# Design review: an antibody Fv against molybdopterin synthase sulfur carrier subunit

The target is the molybdopterin synthase sulfur carrier subunit from the FCB group.

Target sequence: MEKTITVTVRCFSLVSDALGKSAFELDLPHGATAKLVLEKVRERMPAELNALPIRIAVNQEYILGDAELQHQDEVALIPPVSGG

Starting Fv, numbered sequentially along each chain: VH: EVQLVESGGGVVQPGRSLRLSCAASGFTFSSNLMHWVRQAPGRGLEWVAVIIQRGRSTHYVDSVKGRFTISRDNSKNTLYLQMNSLRAEDTAVYFCASEPSPLQWYLAYWGQGTLVTVSS VL: DIQMTQSPSSLSASVGDRVTITCRASQSIYIMLNWYQQKPGKAPNLLIFAASNLQSGVPSRFSGSGSGTEFTLTISSLQPEDFAAYYCLQAYDLPWTFGQGTRLEIK

The two are predicted to dock like this:
Amino acid sequence: MEKTITVTVRCFSLVSDALGKSAFELDLPHGATAKLVLEKVRERMPAELNALPIRIAVNQEYILGDAELQHQDEVALIPPVSGG
Amino acid sequence: EVQLVESGGGVVQPGRSLRLSCAASGFTFSSNLMHWVRQAPGRGLEWVAVIIQRGRSTHYVDSVKGRFTISRDNSKNTLYLQMNSLRAEDTAVYFCASEPSPLQWYLAYWGQGTLVTVSS
Amino acid sequence: DIQMTQSPSSLSASVGDRVTITCRASQSIYIMLNWYQQKPGKAPNLLIFAASNLQSGVPSRFSGSGSGTEFTLTISSLQPEDFAAYYCLQAYDLPWTFGQGTRLEIK
């Protein structure tokens, strides 16, 4: 019975700074998408970063919209690096 | 040395098809997002399409959706643009451009362009 | 889609002048604004990325600033080789969109 999936979320740069973590696991309902992961992360980030664009990569491949996630997927949240 | 070389441009009649190629060298092609940008003669730049590293996801400017298909063959380090149902307003120099990966949001490397002229 | 309005459309200036070109976005694009130079018959060349970061090999007389909806490209002391068209590009959201361009002519 797979009513939930677990994914690894990897955070970089300003996202990792804001969360104080470079990685964590997240339990999600079956059928959850990459955008849901981003929504959950943004809820934990400061409001001044609401305009920060964040690219999503699933298993080291960028997506250009949304993607349904599978158990044990790796979801990377990648902001611009120019702030370095 | 990074090089992007477009080919396949030419003069075609409206409604016909043309396939552009962009041969890449001097960088790890399969790691980069690849884009097409066009410029009508005497006009500004217009972004056309993007394809991700393994080609599973693409996005297009609305004016070409359903008519143009961006694709890539990473084993040949080559980017393609299949242009169907061509219209006069598609007349332009077509550039391929590379978006470095990871974590970039700019077009760092550009080819010299190939001219497509659509006229009856 | 995000509209980019670039001004001026053209300008003439003398060697040594300070030149400013602006782009305005129809909505906030954070710092996701890039500047390109295009010389006649050539492909565009990246000058500035993420509003203010100078690309490697670009002369230090070029600088960029801005965030949100308004951005500027400045050439602090114009040189003869700076005769070109200049374009901003928003890379915040797809489809990416260019400003209409600025044609810079040297007197």

All structures and binding outcomes described here come from computation, not from measurement.

## 1. Heavy R56H

Heavy R56, in CDR-H2, lies against target E61 and forms a salt bridge with it. With histidine in its place, computed binding is about the same, and the starting design remains the incumbent.

The histidine hydrogen-bonds to target E61, while heavy R54 takes up a salt bridge to that glutamate. These contacts may offset the lost charge pair.

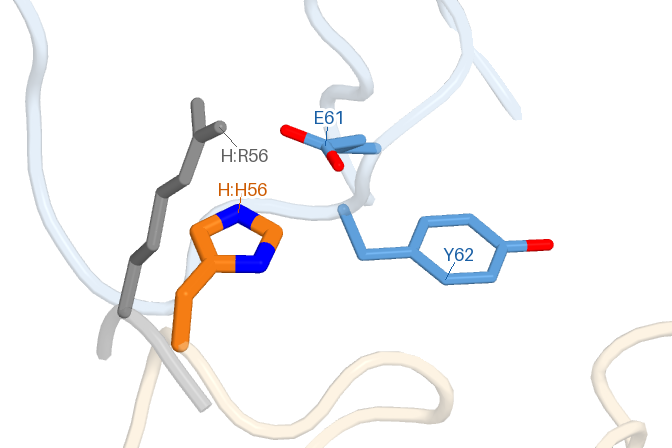
Heavy R56H beside target E61 and Y62, with the old side chain in gray, the new one in orange and target residues in blue. Only one of the repeated predictions is pictured each time, with dashes for its possible hydrogen bonds; the text follows the consensus of the predictions, so the two can differ.

## 2. Heavy W105P

Heavy W105, in CDR-H3, rests against target R55, P79 and P80. Mutating it to proline gives a far poorer predicted binder, and the tryptophan stays.

The variant cannot be placed reliably on the target. Proline removes a broad aromatic face suited to proline rings and arginine side chains, and it also restricts the backbone. Either effect could be responsible.

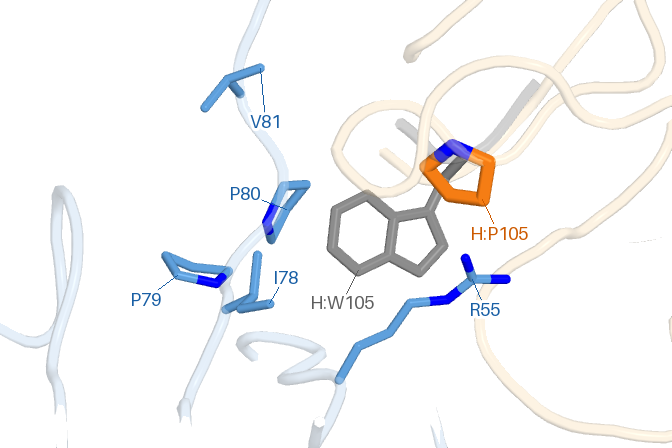
Heavy W105P with target R55, I78, P79, P80 and V81.

## 3. Heavy L33N, I52K and R54K, with light L94H

Heavy L33 touches target Y62, heavy I52 spans target E61, Y62 and L64, heavy R54 meets target E61, and light L94 meets target L64. When all four are mutated, computed binding goes down sharply, so the incumbent holds.

No dependable complex emerges. Three hydrophobic side chains become polar or charged around target Y62 and L64, which plausibly spoils a nonpolar patch, though no single mutation can be blamed.

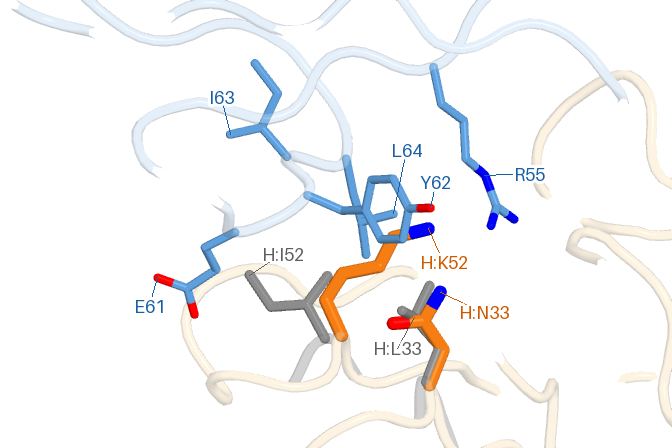
Heavy I52K and L33N, overlaid on the incumbent's pose, with target R55, E61, Y62, I63 and L64.

## 4. Light L94F

Light L94, in CDR-L3, contacts target L64. Phenylalanine here leaves computed binding essentially level and is not adopted.

The ring meets the same target leucine and finds no new partner. The position appears to accept a larger hydrophobic group without rewarding it.

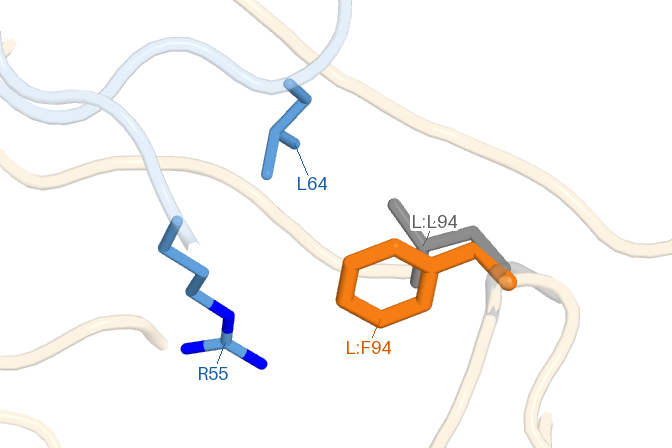
Light L94F near target R55 and L64.

## 5. Heavy Q53E

This mutation puts a negative charge on heavy Q53, a CDR-H2 residue lying against target Y62. The variant is a comparable predicted binder, and the incumbent stands.

Glutamate keeps that contact. Heavy P102 gains a backbone hydrogen bond to target R55 and a contact with target Y62, while heavy L33 loses its hold on that tyrosine. The shifts may roughly cancel.

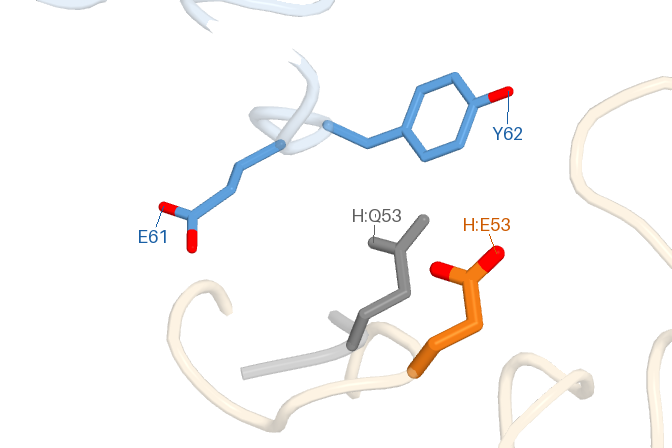
Heavy Q53E beside target E61 and Y62.

## 6. Heavy Q104R

Heavy Q104, in CDR-H3, only grazes target V81. With arginine here, computed binding goes up, and the variant becomes the incumbent.

The arginine itself has no consistent partner on the target. Two hydrogen bonds appear nearby, however: one from the backbone of heavy P102 to target R55, and one between the backbones of heavy L103 and target V81. The benefit is probably indirect, arising from how the loop sits.

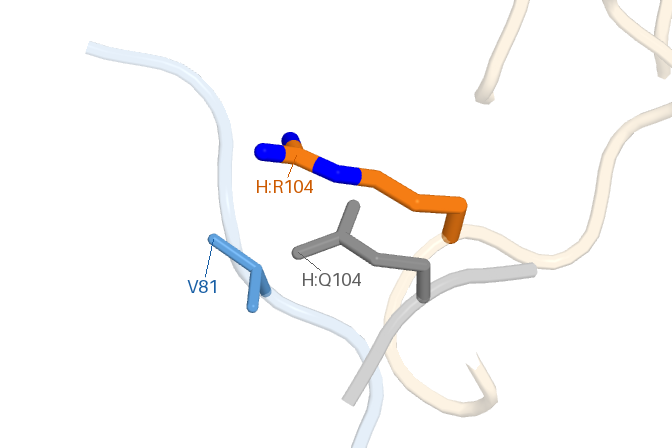
Heavy Q104R near target V81.

## 7. Heavy R54Y and W105Y, with light Y30M and W96E

In the incumbent, heavy W105 lies against target P53, R55 and P80, and light Y30 covers target A51, L52 and P53. Heavy R54 just brushes target E61, as light W96 does target R55. The four mutations make a much poorer predicted binder and are dropped.

The bound arrangement is too uncertain to read. Shrinking one aromatic contact and removing another is a likely cause, although a charge at light 96, a position usually near the junction of the two chains, could also contribute.

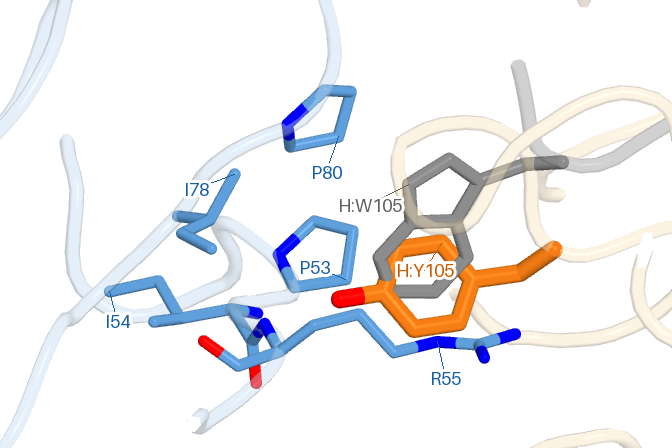
Heavy W105Y with target P53, I54, R55, I78 and P80.

## 8. Heavy R56K

Lysine keeps the positive charge of heavy R56, which touches target E61 and is salt-bridged to it. Computed binding hardly moves, and arginine is retained.

The lysine stays in contact without the salt bridge, and heavy W105 picks up target I54. Together with the histidine variant, this suggests that the bridge from heavy 56 is dispensable.

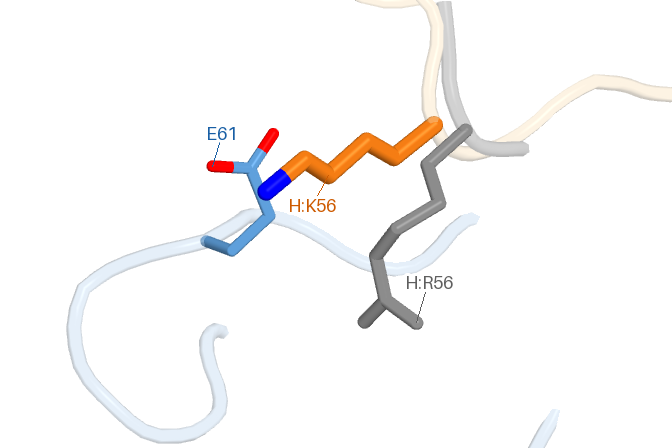
Heavy R56K beside target E61.

## 9. Heavy L103T

Heavy L103 sits against target V81, and their backbones share a hydrogen bond. Threonine at this position makes a better predicted binder, which takes over as the incumbent with heavy Q104R still in place.

Both interactions with target V81 survive. Heavy W105 adds target I54, and light F49 now meets target G83 and G84. A smaller, more polar side chain may let the target's C-terminal tail settle closer to the Fv.

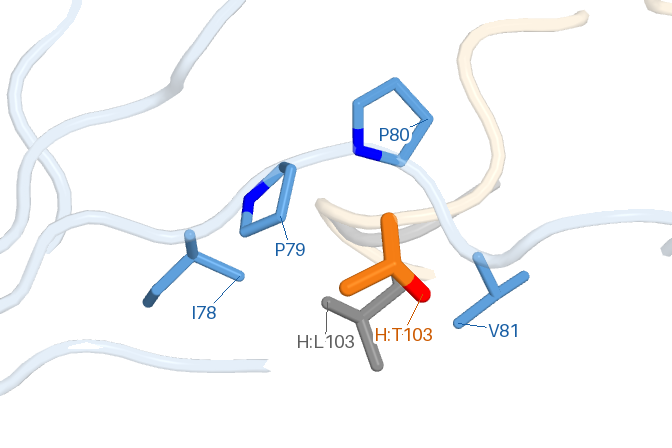
Heavy L103T with target I78, P79, P80 and V81.

## 10. Heavy Q53N

Heavy Q53 now makes only marginal contact with target Y62. Shortening it to asparagine leaves computed binding about where it was, so glutamine stays.

The asparagine is equally peripheral, and light F49 loses target G84 at no evident cost. As with glutamate earlier, one polar side chain seems to serve about as well as another here.

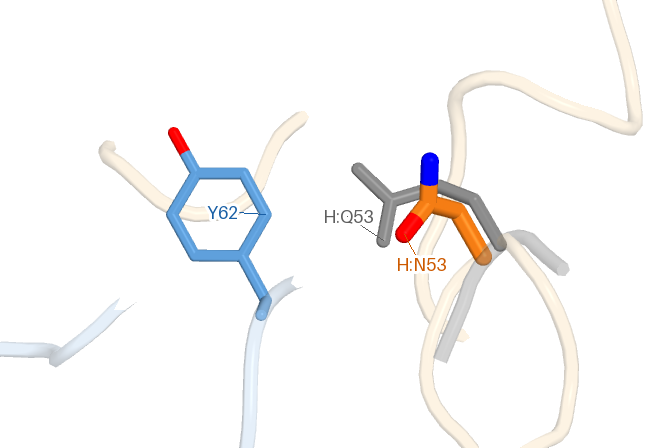
Heavy Q53N near target Y62.

## 11. Heavy R54Y

In the current incumbent, heavy R54 forms a salt bridge with target E61. The tyrosine variant is neither a better nor a poorer predicted binder and is not carried forward.

Tyrosine makes no lasting target contact, and light F49 loses target G83. Charge pairing with target E61 again looks optional. The large drop in variant 7 therefore probably depends on its other mutations.

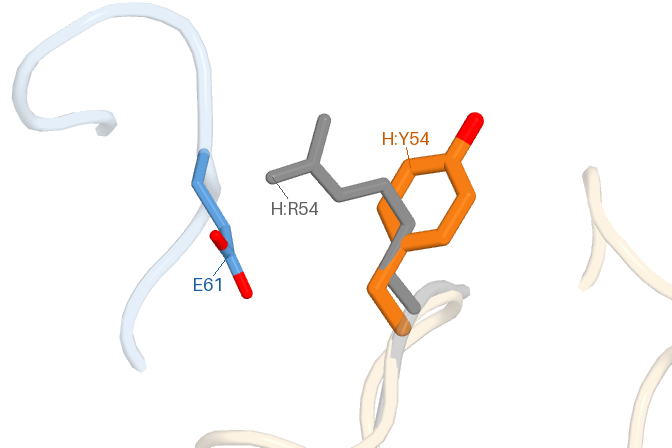
Heavy R54Y near target E61.

## 12. Heavy T103V and R104L, with light Y30R and F49L

Heavy T103 touches target V81 and bonds to its backbone, and heavy R104 by now hydrogen-bonds to the backbone of target G84. Light Y30 covers target A51, L52 and P53, while light F49 meets target G83 and G84. Computed binding goes down steeply with these mutations, and none is kept.

There is no trustworthy model of the complex. Three residues that engage the target's tail change at once, and a charge replaces a ring on a nonpolar stretch. Any of these could matter.

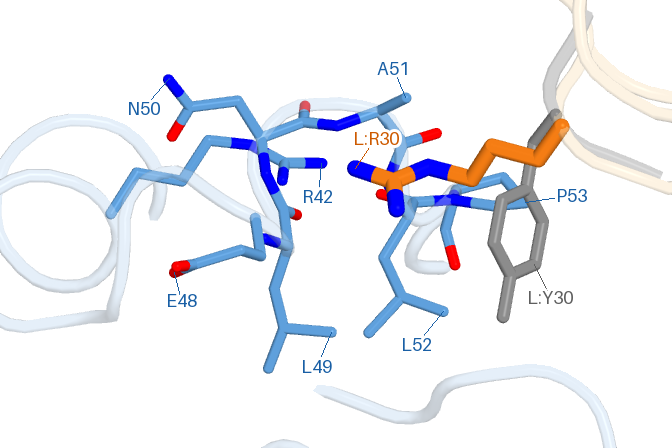
Light Y30R, overlaid on the incumbent's pose, with target residues including A51, L52 and P53.

## 13. Heavy L33Y, S57I, P102Q and T103R

Heavy L33 skims target R55, and heavy S57 lies against target I63 and L64, hydrogen-bonding to the latter's backbone. Heavy P102 touches target Y62 and bonds through its backbone to target R55, while heavy T103 pairs with target V81. The variant is a far poorer predicted binder, leaving the incumbent in place.

Its position on the target is unresolved. Isoleucine lacks serine's hydroxyl, glutamine loosens the loop, and arginine adds bulk where a smaller residue helped. These are possible causes that the variant does not separate.

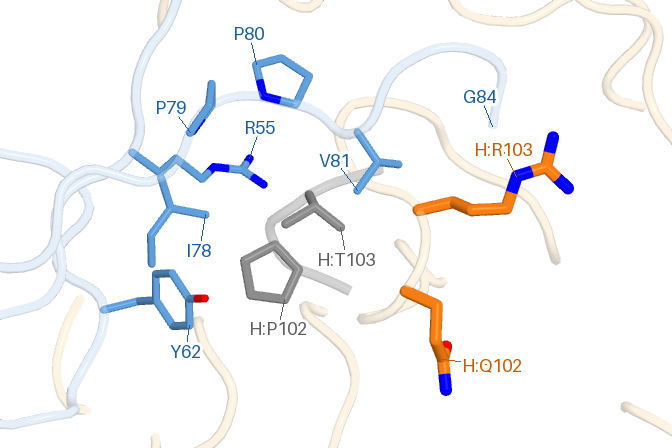
Heavy T103R and P102Q, overlaid on the incumbent's pose, with target residues including R55, Y62 and V81.

## 14. Heavy H59M, S101D and P102E, with light L94V

Heavy H59 and S101 make glancing contact with target L64 and R55, respectively. Heavy P102 engages target R55 and Y62, and light L94 rests on target L64. Together the mutations send computed binding far down, and they are discarded.

Heavy M59 now lies against target L64, but light V94 scarcely reaches it. Heavy D101 has no stable contact, and heavy E102 keeps target Y62 but lacks the backbone bond to target R55. Neither new acid pairs with that arginine. Unpaired charge and loss of the proline's rigidity may unsettle CDR-H3, though the shorter valine could share the blame.

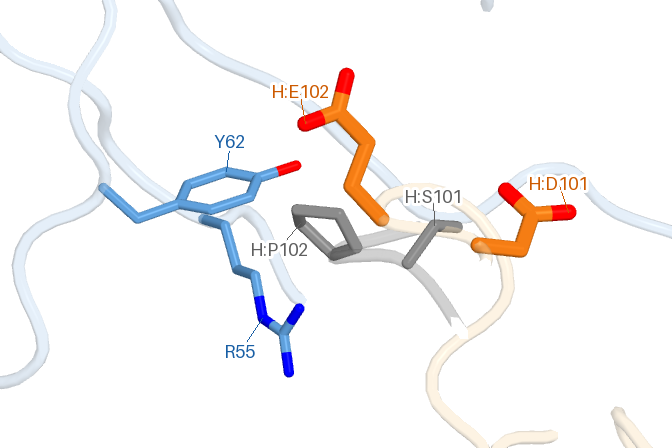
Heavy P102E and S101D with target R55 and Y62.

## 15. Light F49L

Light F49 is a framework residue lying against target G83 and G84. Computed binding goes down when it becomes leucine, so phenylalanine remains.

Leucine makes no persistent contact with the target. Glycines leave their backbone exposed, and a flat ring probably covers it better than a shorter, branched side chain. This mutation may account for part of the loss in variant 12.

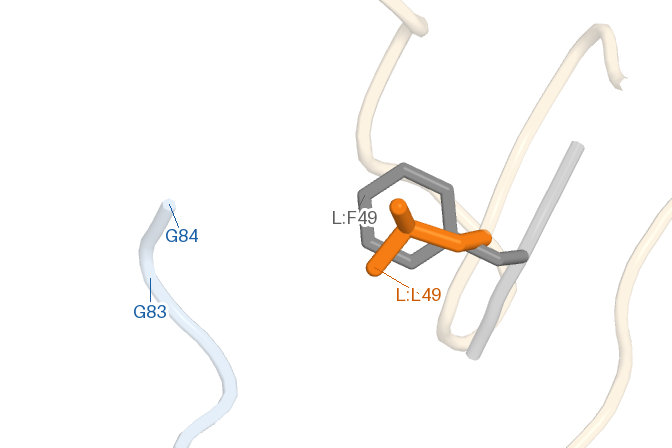
Light F49L near target G83 and G84.

## 16. Heavy N32K, L33F, I52T and Y106A

Heavy N32 and Y106 have no regular target partners. Heavy L33 only brushes target R55, and heavy I52 touches target E61, Y62 and L64. The combination is a better predicted binder and becomes the incumbent.

Heavy F33 reaches both target R55 and Y62, heavy T52 keeps target Y62 and L64, and heavy Q53 regains target Y62. Heavy K32 and A106 form no steady contacts. Heavy R56 no longer rests against target E61, nor light F49 against the terminal glycines. The new ring, perhaps given room by the smaller threonine, is a plausible source of the gain, but no mutation is isolated.

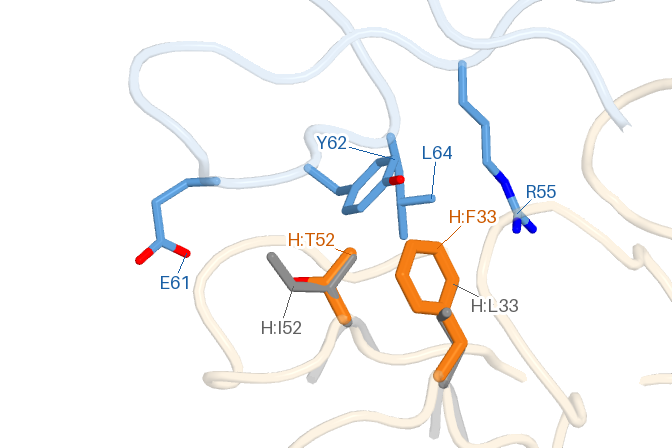
Heavy I52T and L33F with target R55, E61, Y62 and L64.

## The final design

Variant 16 is the best design overall and a far better predicted binder than the start, with a confidently modelled interface. It carries heavy N32K, L33F, I52T, L103T, Q104R and Y106A, and its light chain is unchanged.

Final sequence: VH: EVQLVESGGGVVQPGRSLRLSCAASGFTFSSKFMHWVRQAPGRGLEWVAVITQRGRSTHYVDSVKGRFTISRDNSKNTLYLQMNSLRAEDTAVYFCASEPSPTRWALAYWGQGTLVTVSS VL: DIQMTQSPSSLSASVGDRVTITCRASQSIYIMLNWYQQKPGKAPNLLIFAASNLQSGVPSRFSGSGSGTEFTLTISSLQPEDFAAYYCLQAYDLPWTFGQGTRLEIK

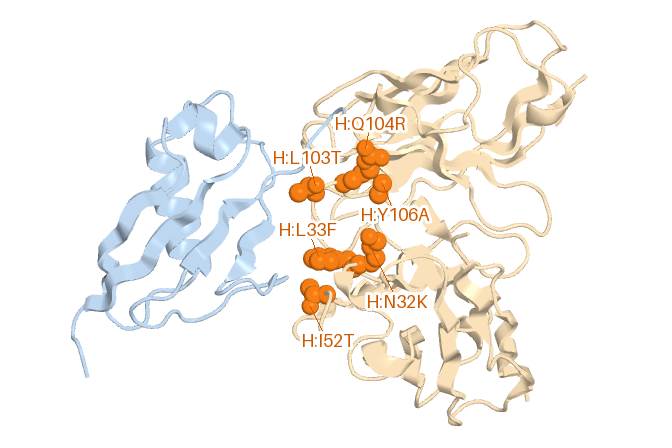
The whole final complex, with the target in pale blue, the binder in pale orange and side chains that differ from the start as orange spheres.

## What this target wants from a binder

The predictions favor aromatic and hydrophobic cover over target P53, R55, Y62, L64 and P80. Tryptophan at heavy 105 spans target P53 to R55 and P80, with light Y30, M32 and Y92 also gathered around target P53. Phenylalanine at heavy 33 and threonine at heavy 52 suit target Y62, though they are tested only as part of a group. Target L64 is met by heavy V50 and S57 and by light 94, where leucine or phenylalanine serves.

They also favor a CDR-H3 that hydrogen-bonds through its backbone: proline at heavy 102 to target R55, and threonine at heavy 103 to target V81, with arginine at heavy 104 apparently helping to set the loop. Heavy E99 supplies a salt bridge to target R55, although no variant tests it. Phenylalanine is preferred to leucine at light 49 when that position meets the target's tail, a contact the final design lacks.

Heavy 53, 54 and 56 tolerate the single mutations tried, and neither salt bridge to target E61 appears essential on its own. The predictions argue against proline at heavy 105. With less certainty, because the evidence comes from combined mutations, they also disfavor added charge against target Y62 and L64, acids at heavy 101 and 102, and loss of the ring at light 30.